Side-chain replacements in a minibinder against a Thermus lipoprotein-sorting protein

The target is an outer membrane lipoprotein-sorting protein from Thermus, or possibly one domain of it.

Target sequence: MRTVWMTLALALSSALALSPEEVWKALEAHAKVEGYLAQARQGPVVYQVAFRRPWVRIDWLEGPEYLKGSALVSDGQRAWSRGPKGPWQEGKATPPDDPLQLLFTDFPKVAQEYAVRDPQEEGGLWRFLLVKKNPPKDERQPAAWRITLNPKGHLPFRVEVLSPSGKLLSQVEYLKLDLNPPPQSLFEVKR

The site consists mostly of strands and loops, mixing nonpolar and charged side chains. The binder is a helical protein of 64 residues.

Starting binder: MTIREKLEEILDEAEREGISLEESMMFAYSARQFVKRMVLPDDVKKKLLEIIDLFMELVDEREK

The two are predicted to dock like this:
Amino acid sequence: MRTVWMTLALALSSALALSPEEVWKALEAHAKVEGYLAQARQGPVVYQVAFRRPWVRIDWLEGPEYLKGSALVSDGQRAWSRGPKGPWQEGKATPPDDPLQLLFTDFPKVAQEYAVRDPQEEGGLWRFLLVKKNPPKDERQPAAWRITLNPKGHLPFRVEVLSPSGKLLSQVEYLKLDLNPPPQSLFEVKR
Amino acid sequence: MTIREKLEEILDEAEREGISLEESMMFAYSARQFVKRMVLPDDVKKKLLEIIDLFMELVDEREK
């Protein structure tokens, strides 16, 4: 769907505008990443995500007392998590429903369920909406992700999560990002 | 006191401390995502998500 950005663009600017297809190529590249280590901020919450296919580890580094010091480890089938003071609990992994995680683990699902809207290039960065094709009606549920992406770095710098009416539900800024797979030992659950 | 009334008090206190309704929504969403990811007994997880969803509903109501 290119109608919204086409109605806003002059003929010359549309000939030079960032296309949804170019965005999809950059997003598809994420599916080939073997691992990464990222640190992100969401308000007072700071967390670290380690990924080494198929393993993920999240450590909550800063935030409210119930959250700070918590951790999650998963191999996609099983998950282990602990609160700030332990102990570790084991169960089934919760399938990711966040398109940013799914880019790495199930790109075909993202391509099937989401559309790219309003792609723009600003100062060497790409900004666009990733919108659910079948959005929820519930305002407490996300319907769109506004992503600012460095096309050279292949990962988002900033993500805004939006409700069906466009209200801000979450704002995430990436503080650090390293595309080298972290060591496997990082995913060991120590009791 | 009902759970709804306790949540209204929490929102009143947040407003007195200068926390905006937008900030309250973002804190609630962050808590919701955290609870979804954690390994918890199904009944505990369901109850916690229901409480957070009610809080988000109250925030949305005050924005009108």
């Amino acid at each position: 769907m290119r109608t919204v950005w086409m109605t806003l663009a002059l003929a010359l600017s549309s000939a030079l505008a960032l296309s949804p297809e170019e965005v999809w190529k950059a997003l598809e590249a994420h599916a080939k990443v073997e691992g990464y280590l990222a640190q992100a901020r969401q308000g007072p919450v700071v967390y670290q995500v380690a990924f080494r296919r198929p393993w993920v580890r999240i450590d909550w580094l800063e935030g409210p007392e119930y959250l700070k010091g918590s951790a999650l480890v998963s191999d996609g089938q099983r998950a282990w998590s602990r609160g700030p003071k332990g102990p570790w609990q084991e169960g089934k992994a919760t399938p990711p429903d966040d398109p940013l995680q799914l880019l790495f683990t199930d790109f075909p699902k993202v391509a099937q369920e989401y559309a790219v809207r309003d792609p723009q290039e600003e100062g060497g960065l790409w900004r666009f909406l990733l919108v659910k094709k079948n959005p929820p009606k519930d305002e407490r549920q996300p319907a769109a992700w506004r992503i600012t992406l460095n096309p050279k770095g292949h990962l988002p710098f900033r993500v805004e999560v939006l409700s069906p009416s466009g209200k801000l539900l979450s704002q995430v800024e990436y503080l650090k990002l390293d595309l080298n797979p972290p060591p496997q030992s990082l995913f060991e659950v120590k009791r | 006191m009902t759970i709804r009334e306790k949540l209204e008090e929490i929102l009143d206190e947040a407003e007195r401390e200068g926390i905006s309704l937008e900030e309250s929504m973002m804190f609630a969403y962050s808590a919701r995502q955290f609870v979804k990811r954690m390994v918890l007994p199904d009944d505990v997880k369901k109850k916690l998500l229901e409480i957070i969803d009610l809080f988000m509903e109250l925030v949305d109501e005050r924005e009108k």

All structures here are modelled, and every effect on binding is an estimate that no experiment has checked. Each design is made from, and compared with, the best so far, called the incumbent. Replaced residues always belong to the binder.

1. Aspartate in place of Glu22, tyrosine in place of Ser30 and phenylalanine in place of Val39 are predicted to impair binding severely. Originally, Glu22 rests on target Leu168, Ser30 grazes target Gln42 and Val45, and the loop residue Val39 lies against target Ala79, Trp80, Ser81, Gln89 and Glu90. The new rings may be too bulky, but the model cannot place this binder reliably, and no single replacement can be blamed.

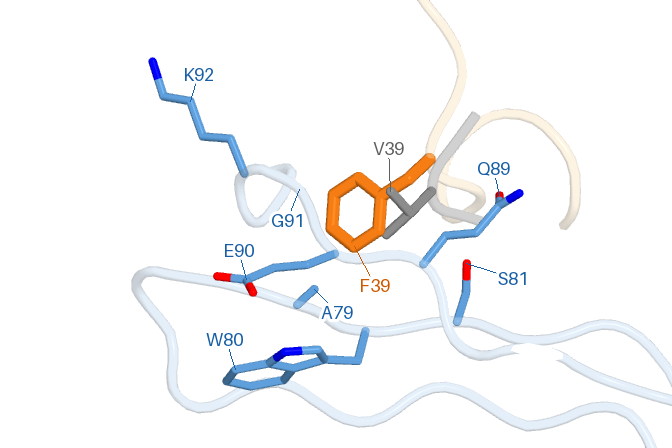
Phenylalanine in place of Val39 near target Ala79, Trp80 and Ser81, with the old side chain gray, the new one orange and target residues blue. Throughout, dashed lines are the polar contacts of just the one model drawn; some don't hold up in repeat predictions, and the text doesn't count them.

2. With glutamine in place of Met26, tyrosine in place of Arg32 and glutamate in place of Asp60, the design scores below the incumbent. Residue 26 shifts from target Leu168 and Ser170 to Leu169, and residue 32 loses a faint contact with target Gln141. Glu60 gives up a salt bridge to target Lys167 and approaches the like-charged target Asp138. Binder Asp53 gains a bridge to target Arg140, which apparently does not compensate.

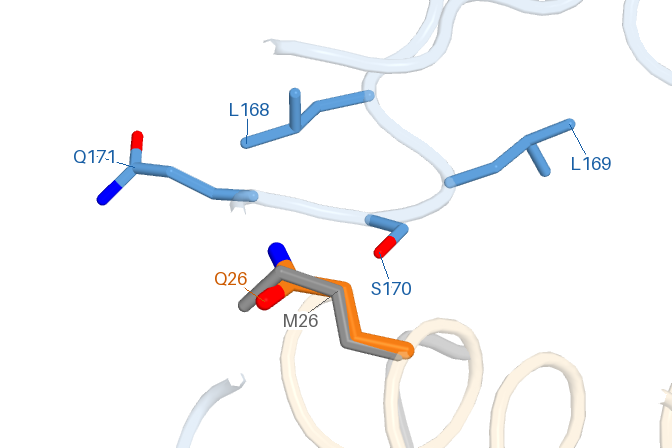
Glutamine in place of Met26, beside target Leu168, Leu169, Ser170 and Gln171.

3. Leucine in place of Met38 makes the binder much less likely to bind, by the model. From the loop after the second helix, methionine lies against target Trp60, Ser81 and Arg82, whereas leucine only brushes Ser81. Both are nonpolar, so the patch probably needs methionine's longer, flexible, unbranched chain.

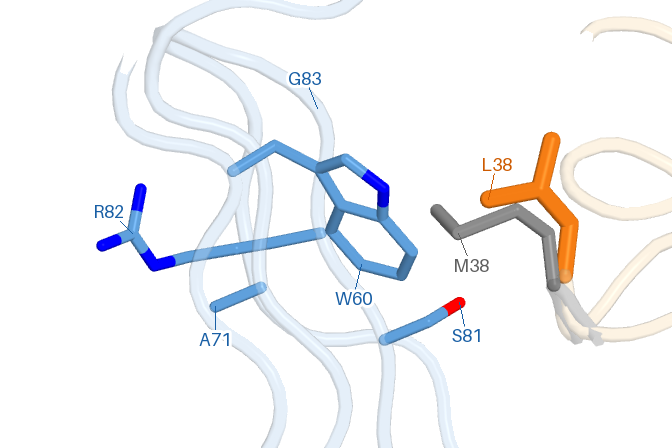
Leucine in place of Met38, near target Trp60, Ser81 and Arg82.

4. Alanine in place of Ser24 leaves the ranking essentially unchanged. Neither side chain at this second-helix position makes lasting contact with the target, so removing the hydroxyl costs the interface nothing evident.

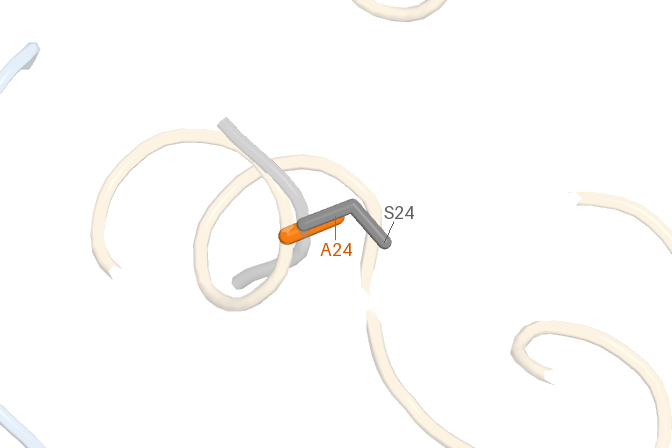
Alanine in place of Ser24, with no target residue close enough to draw.

5. Glutamine in place of Asp53 ranks far worse. Asp53, in the third helix, makes a backbone hydrogen bond with target Arg140, while glutamine merely skims target Asp138, Arg140 and Gln141. The design falls even though binder Arg32 and Asp60 pick up polar contacts with Arg140. A short acidic side chain may suit this arginine better than a longer neutral one.

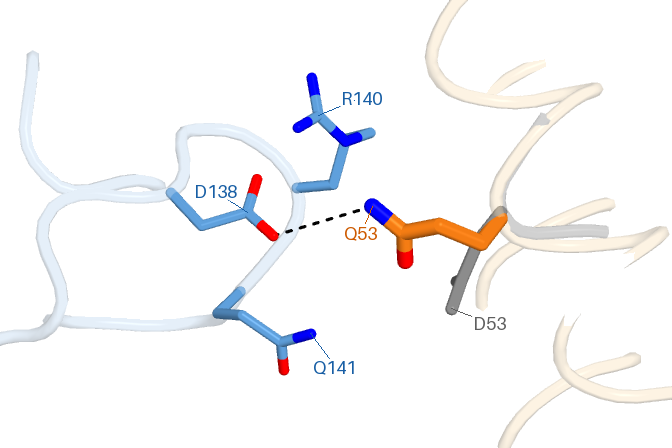
Glutamine in place of Asp53, near target Asp138, Arg140 and Gln141.

6. Phenylalanine in place of Glu22 is predicted to impair binding greatly. Both residues meet target Leu168 from the second helix. Elsewhere, binder Tyr29 loses target Leu169, while binder Met26 reaches target Gly43 and binder Arg37 reaches target Leu72. These shifts suggest that the rigid ring disturbs the seating of the helix.

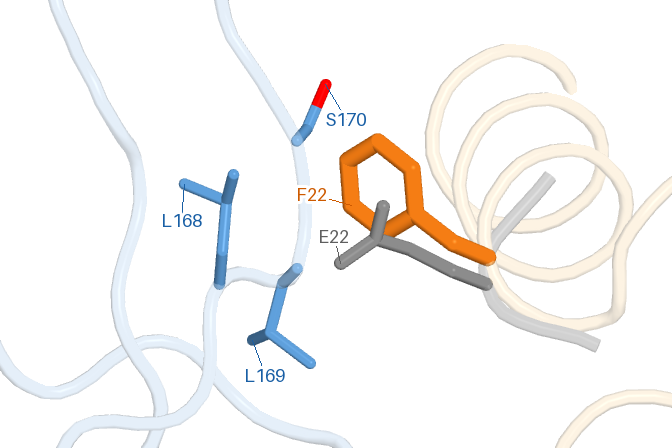
Phenylalanine in place of Glu22, beside target Leu168, Leu169 and Ser170.

7. Asparagine in place of Phe27 scores above the starting binder, and this design becomes the incumbent. Phenylalanine, in the second helix, lies against target Pro44, which asparagine scarcely reaches. The ring is evidently dispensable, although the contacts do not explain the gain.

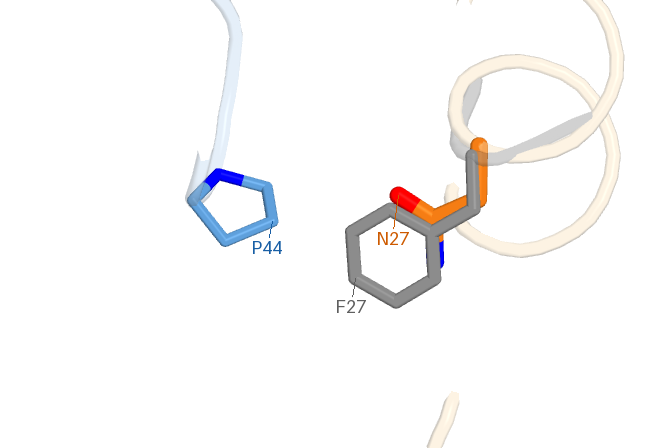
Asparagine in place of Phe27, next to target Pro44.

8. Glutamate in place of Asp60 ranks about level with the incumbent, which is retained. The longer acid loses the salt bridge to target Lys167 and only grazes target Glu139 and Arg140. That bridge from the third helix therefore seems to contribute little.

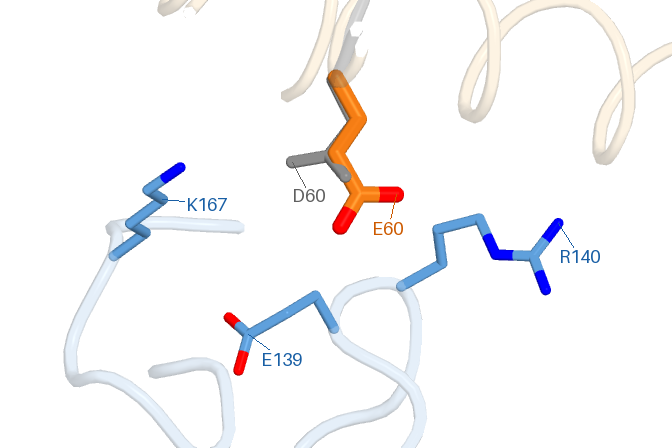
Glutamate in place of Asp60, near target Glu139, Arg140 and Lys167.

9. Leucine in place of Glu22 makes no appreciable difference to predicted binding and is not kept. Like glutamate, it rests on target Leu168. The charge thus appears unnecessary, and the difficulty with phenylalanine more likely reflects size or shape than nonpolar character.

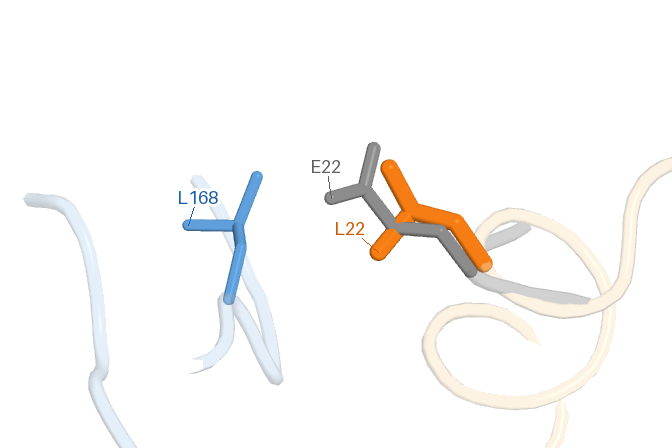
Leucine in place of Glu22, beside target Leu168.

10. A design with serine in place of Asn27, leucine in place of Met38 and asparagine in place of Glu63 scores far below the incumbent. Serine lets go of target Pro44, and the neutral Asn63 cannot keep the salt bridge to target Lys167. Leu38 again loses target Trp60 and Arg82. Since it was so costly alone, it could account for the drop, leaving the other effects uncertain.

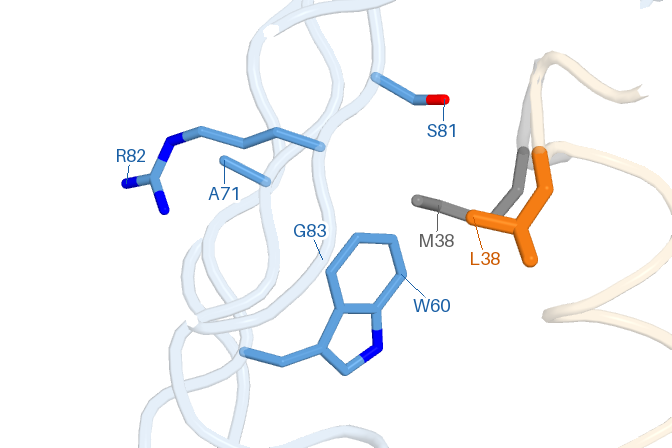
Leucine in place of Met38, with target Trp60, Ser81 and Arg82.

11. With glycine in place of Leu7, the binder is about as likely to bind, by the model, and the incumbent stands. This first-helix position has no persistent target contact in either form. Glycine generally destabilizes helices, so the result should not be read as evidence that folding is unaffected.

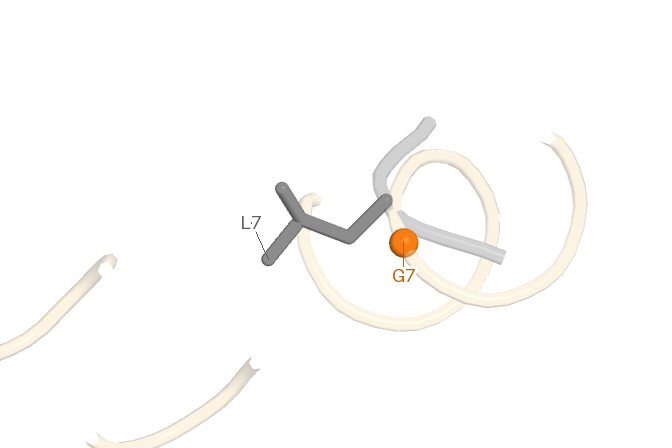
Glycine in place of Leu7, with no target residue within drawing range.

12. Alanine in place of Ser30, lysine in place of Arg32 and alanine in place of Val39 together rank worse. Ala39 keeps the backbone hydrogen bond to target Ser81 and still meets target Ala79 and Trp80, but no longer reaches Gln89 or Glu90. Residues 30 and 32 shed only faint contacts, and binder Lys45 gains a hydrogen bond to target Thr94. Thinner packing at position 39 is a plausible cause, though it is not isolated.

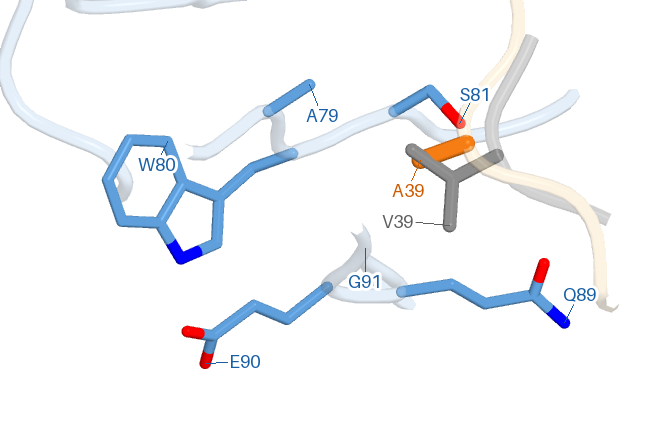
Alanine in place of Val39, near target Ala79, Trp80, Ser81, Gln89 and Glu90.

13. Tryptophan in place of Phe34 is predicted to impair binding. Phenylalanine, late in the second helix, sits among target Trp60, Tyr66, Leu67 and Ser70. The larger ring keeps Trp60 and Leu67 and adds target Val45, but loses Tyr66 and Ser70, while binder Met38 parts from target Arg82. This largely nonpolar patch seems better matched to the smaller ring.

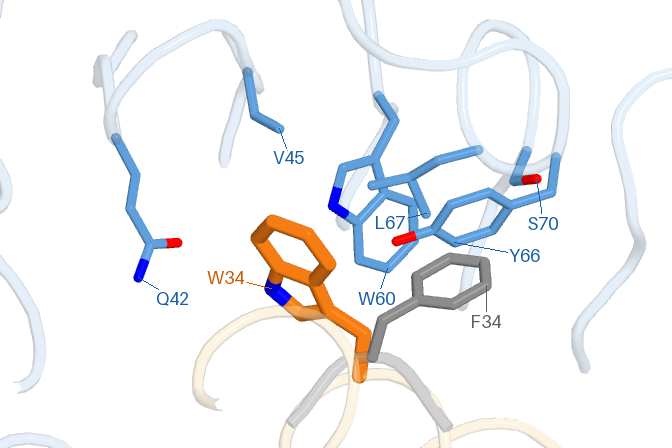
Tryptophan in place of Phe34, among target Val45, Trp60, Tyr66, Leu67 and Ser70.

14. Tyrosine in place of Arg32 scores roughly the same as the incumbent and is not carried forward. The slight contact with target Gln141 disappears, and binder Asp53 forms a salt bridge with target Arg140. Two of the replacements in design 2 have now been neutral alone, on a later incumbent. This points tentatively to Gln26, or to the combination, as the cause of that decline.

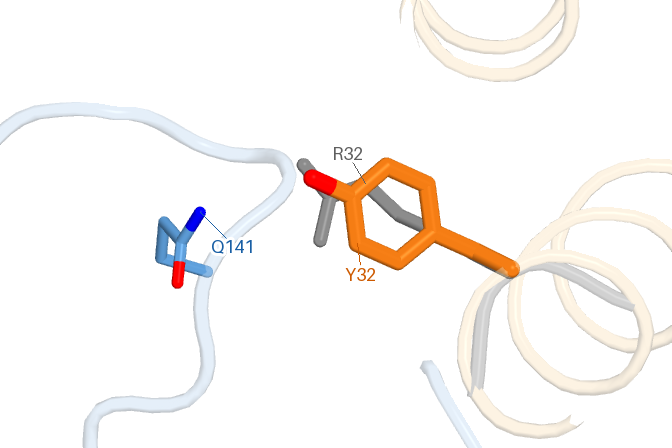
Tyrosine in place of Arg32, near target Gln141.

15. Leucine in place of Asn27, aspartate in place of Glu57 and tyrosine in place of Asp60 are predicted to improve binding, and all pass into the new incumbent. Leu27 restores packing on target Pro44. Asp57 forms a salt bridge with target Arg140, which Glu57 hardly reached. Tyr60 trades the bridge to target Lys167 for packing against that lysine and target Glu139, and it hydrogen bonds to the Glu139 backbone. Its ring and hydroxyl plausibly suit a loop offering both aliphatic stems and exposed backbone.

Elsewhere, binder Met26 leaves target Leu168 and Leu169 for target Gln171 and a backbone hydrogen bond with target Gln42. Binder Tyr29 adds target Pro142, and binder Asp53 loses its hydrogen bond while staying against Arg140. The credit cannot be divided among the replacements.

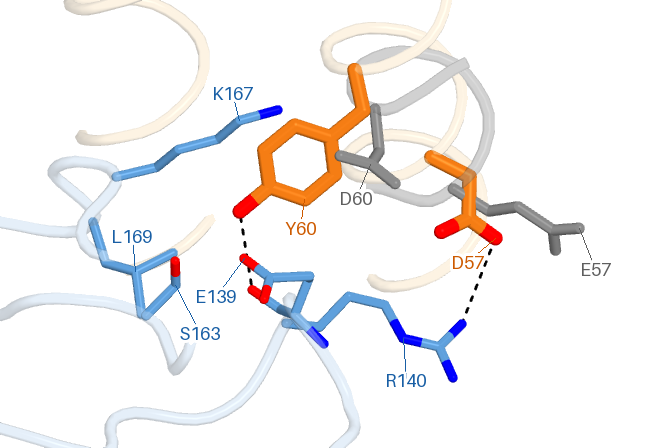
Tyrosine in place of Asp60 and aspartate in place of Glu57, near target Glu139, Arg140 and Lys167.

16. Phenylalanine in place of Met25, leucine in place of Met38 and alanine in place of Met56 rank far worse. Phe25 keeps target Leu169 and adds Lys167, and Ala56 still meets target Arg140. Binder Met26 slips back toward target Leu168 and Leu169, and binder Glu22 loses Leu168. Leu38 once more retains only a glancing contact with target Ser81, making it the likeliest cause, although the others may contribute.

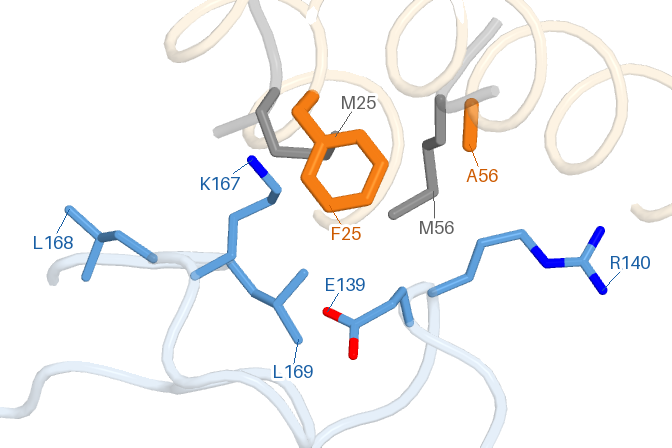
Phenylalanine in place of Met25 and alanine in place of Met56, near target Arg140, Lys167 and Leu169.

The best overall is design 15, which carries Leu27, Asp57 and Tyr60. It ranks better than the starting binder, and its interface is modelled with confidence.

Final binder: MTIREKLEEILDEAEREGISLEESMMLAYSARQFVKRMVLPDDVKKKLLEIIDLFMDLVYEREK

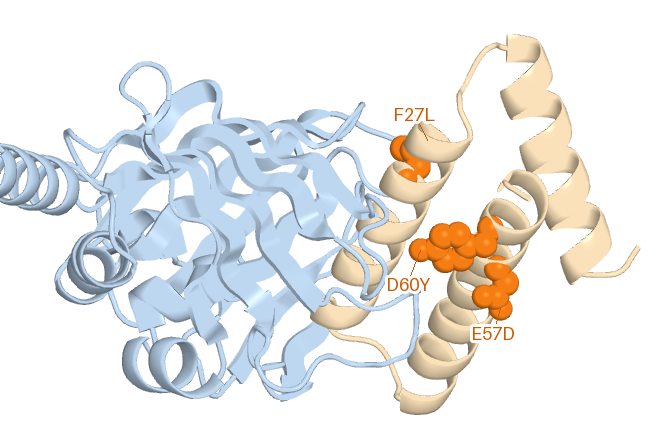
The final complex, with the target pale blue, the binder pale orange and side chains that differ from the start shown as orange spheres.

The predictions favor a closely fitted nonpolar group on the binder: phenylalanine at 34 and methionine at 38 against target Trp60 and its neighbors and, less certainly, valine at 39 beside target Trp80. Binder Met25, Met26 and Tyr29 cover the region around target Leu169 and Ser170, though none is varied alone. Position 22 accepts glutamate or leucine, and position 27 does well with asparagine or, in combination, leucine. Along the third helix, the model favors keeping Asp53 beside target Arg140, with Asp57 and Tyr60 as part of the best combination. Positions 7, 24 and 32 appear to matter little to the interface. The replacements to avoid are leucine at 38, glutamine at 53, phenylalanine at 22 and, to a lesser degree, tryptophan at 34.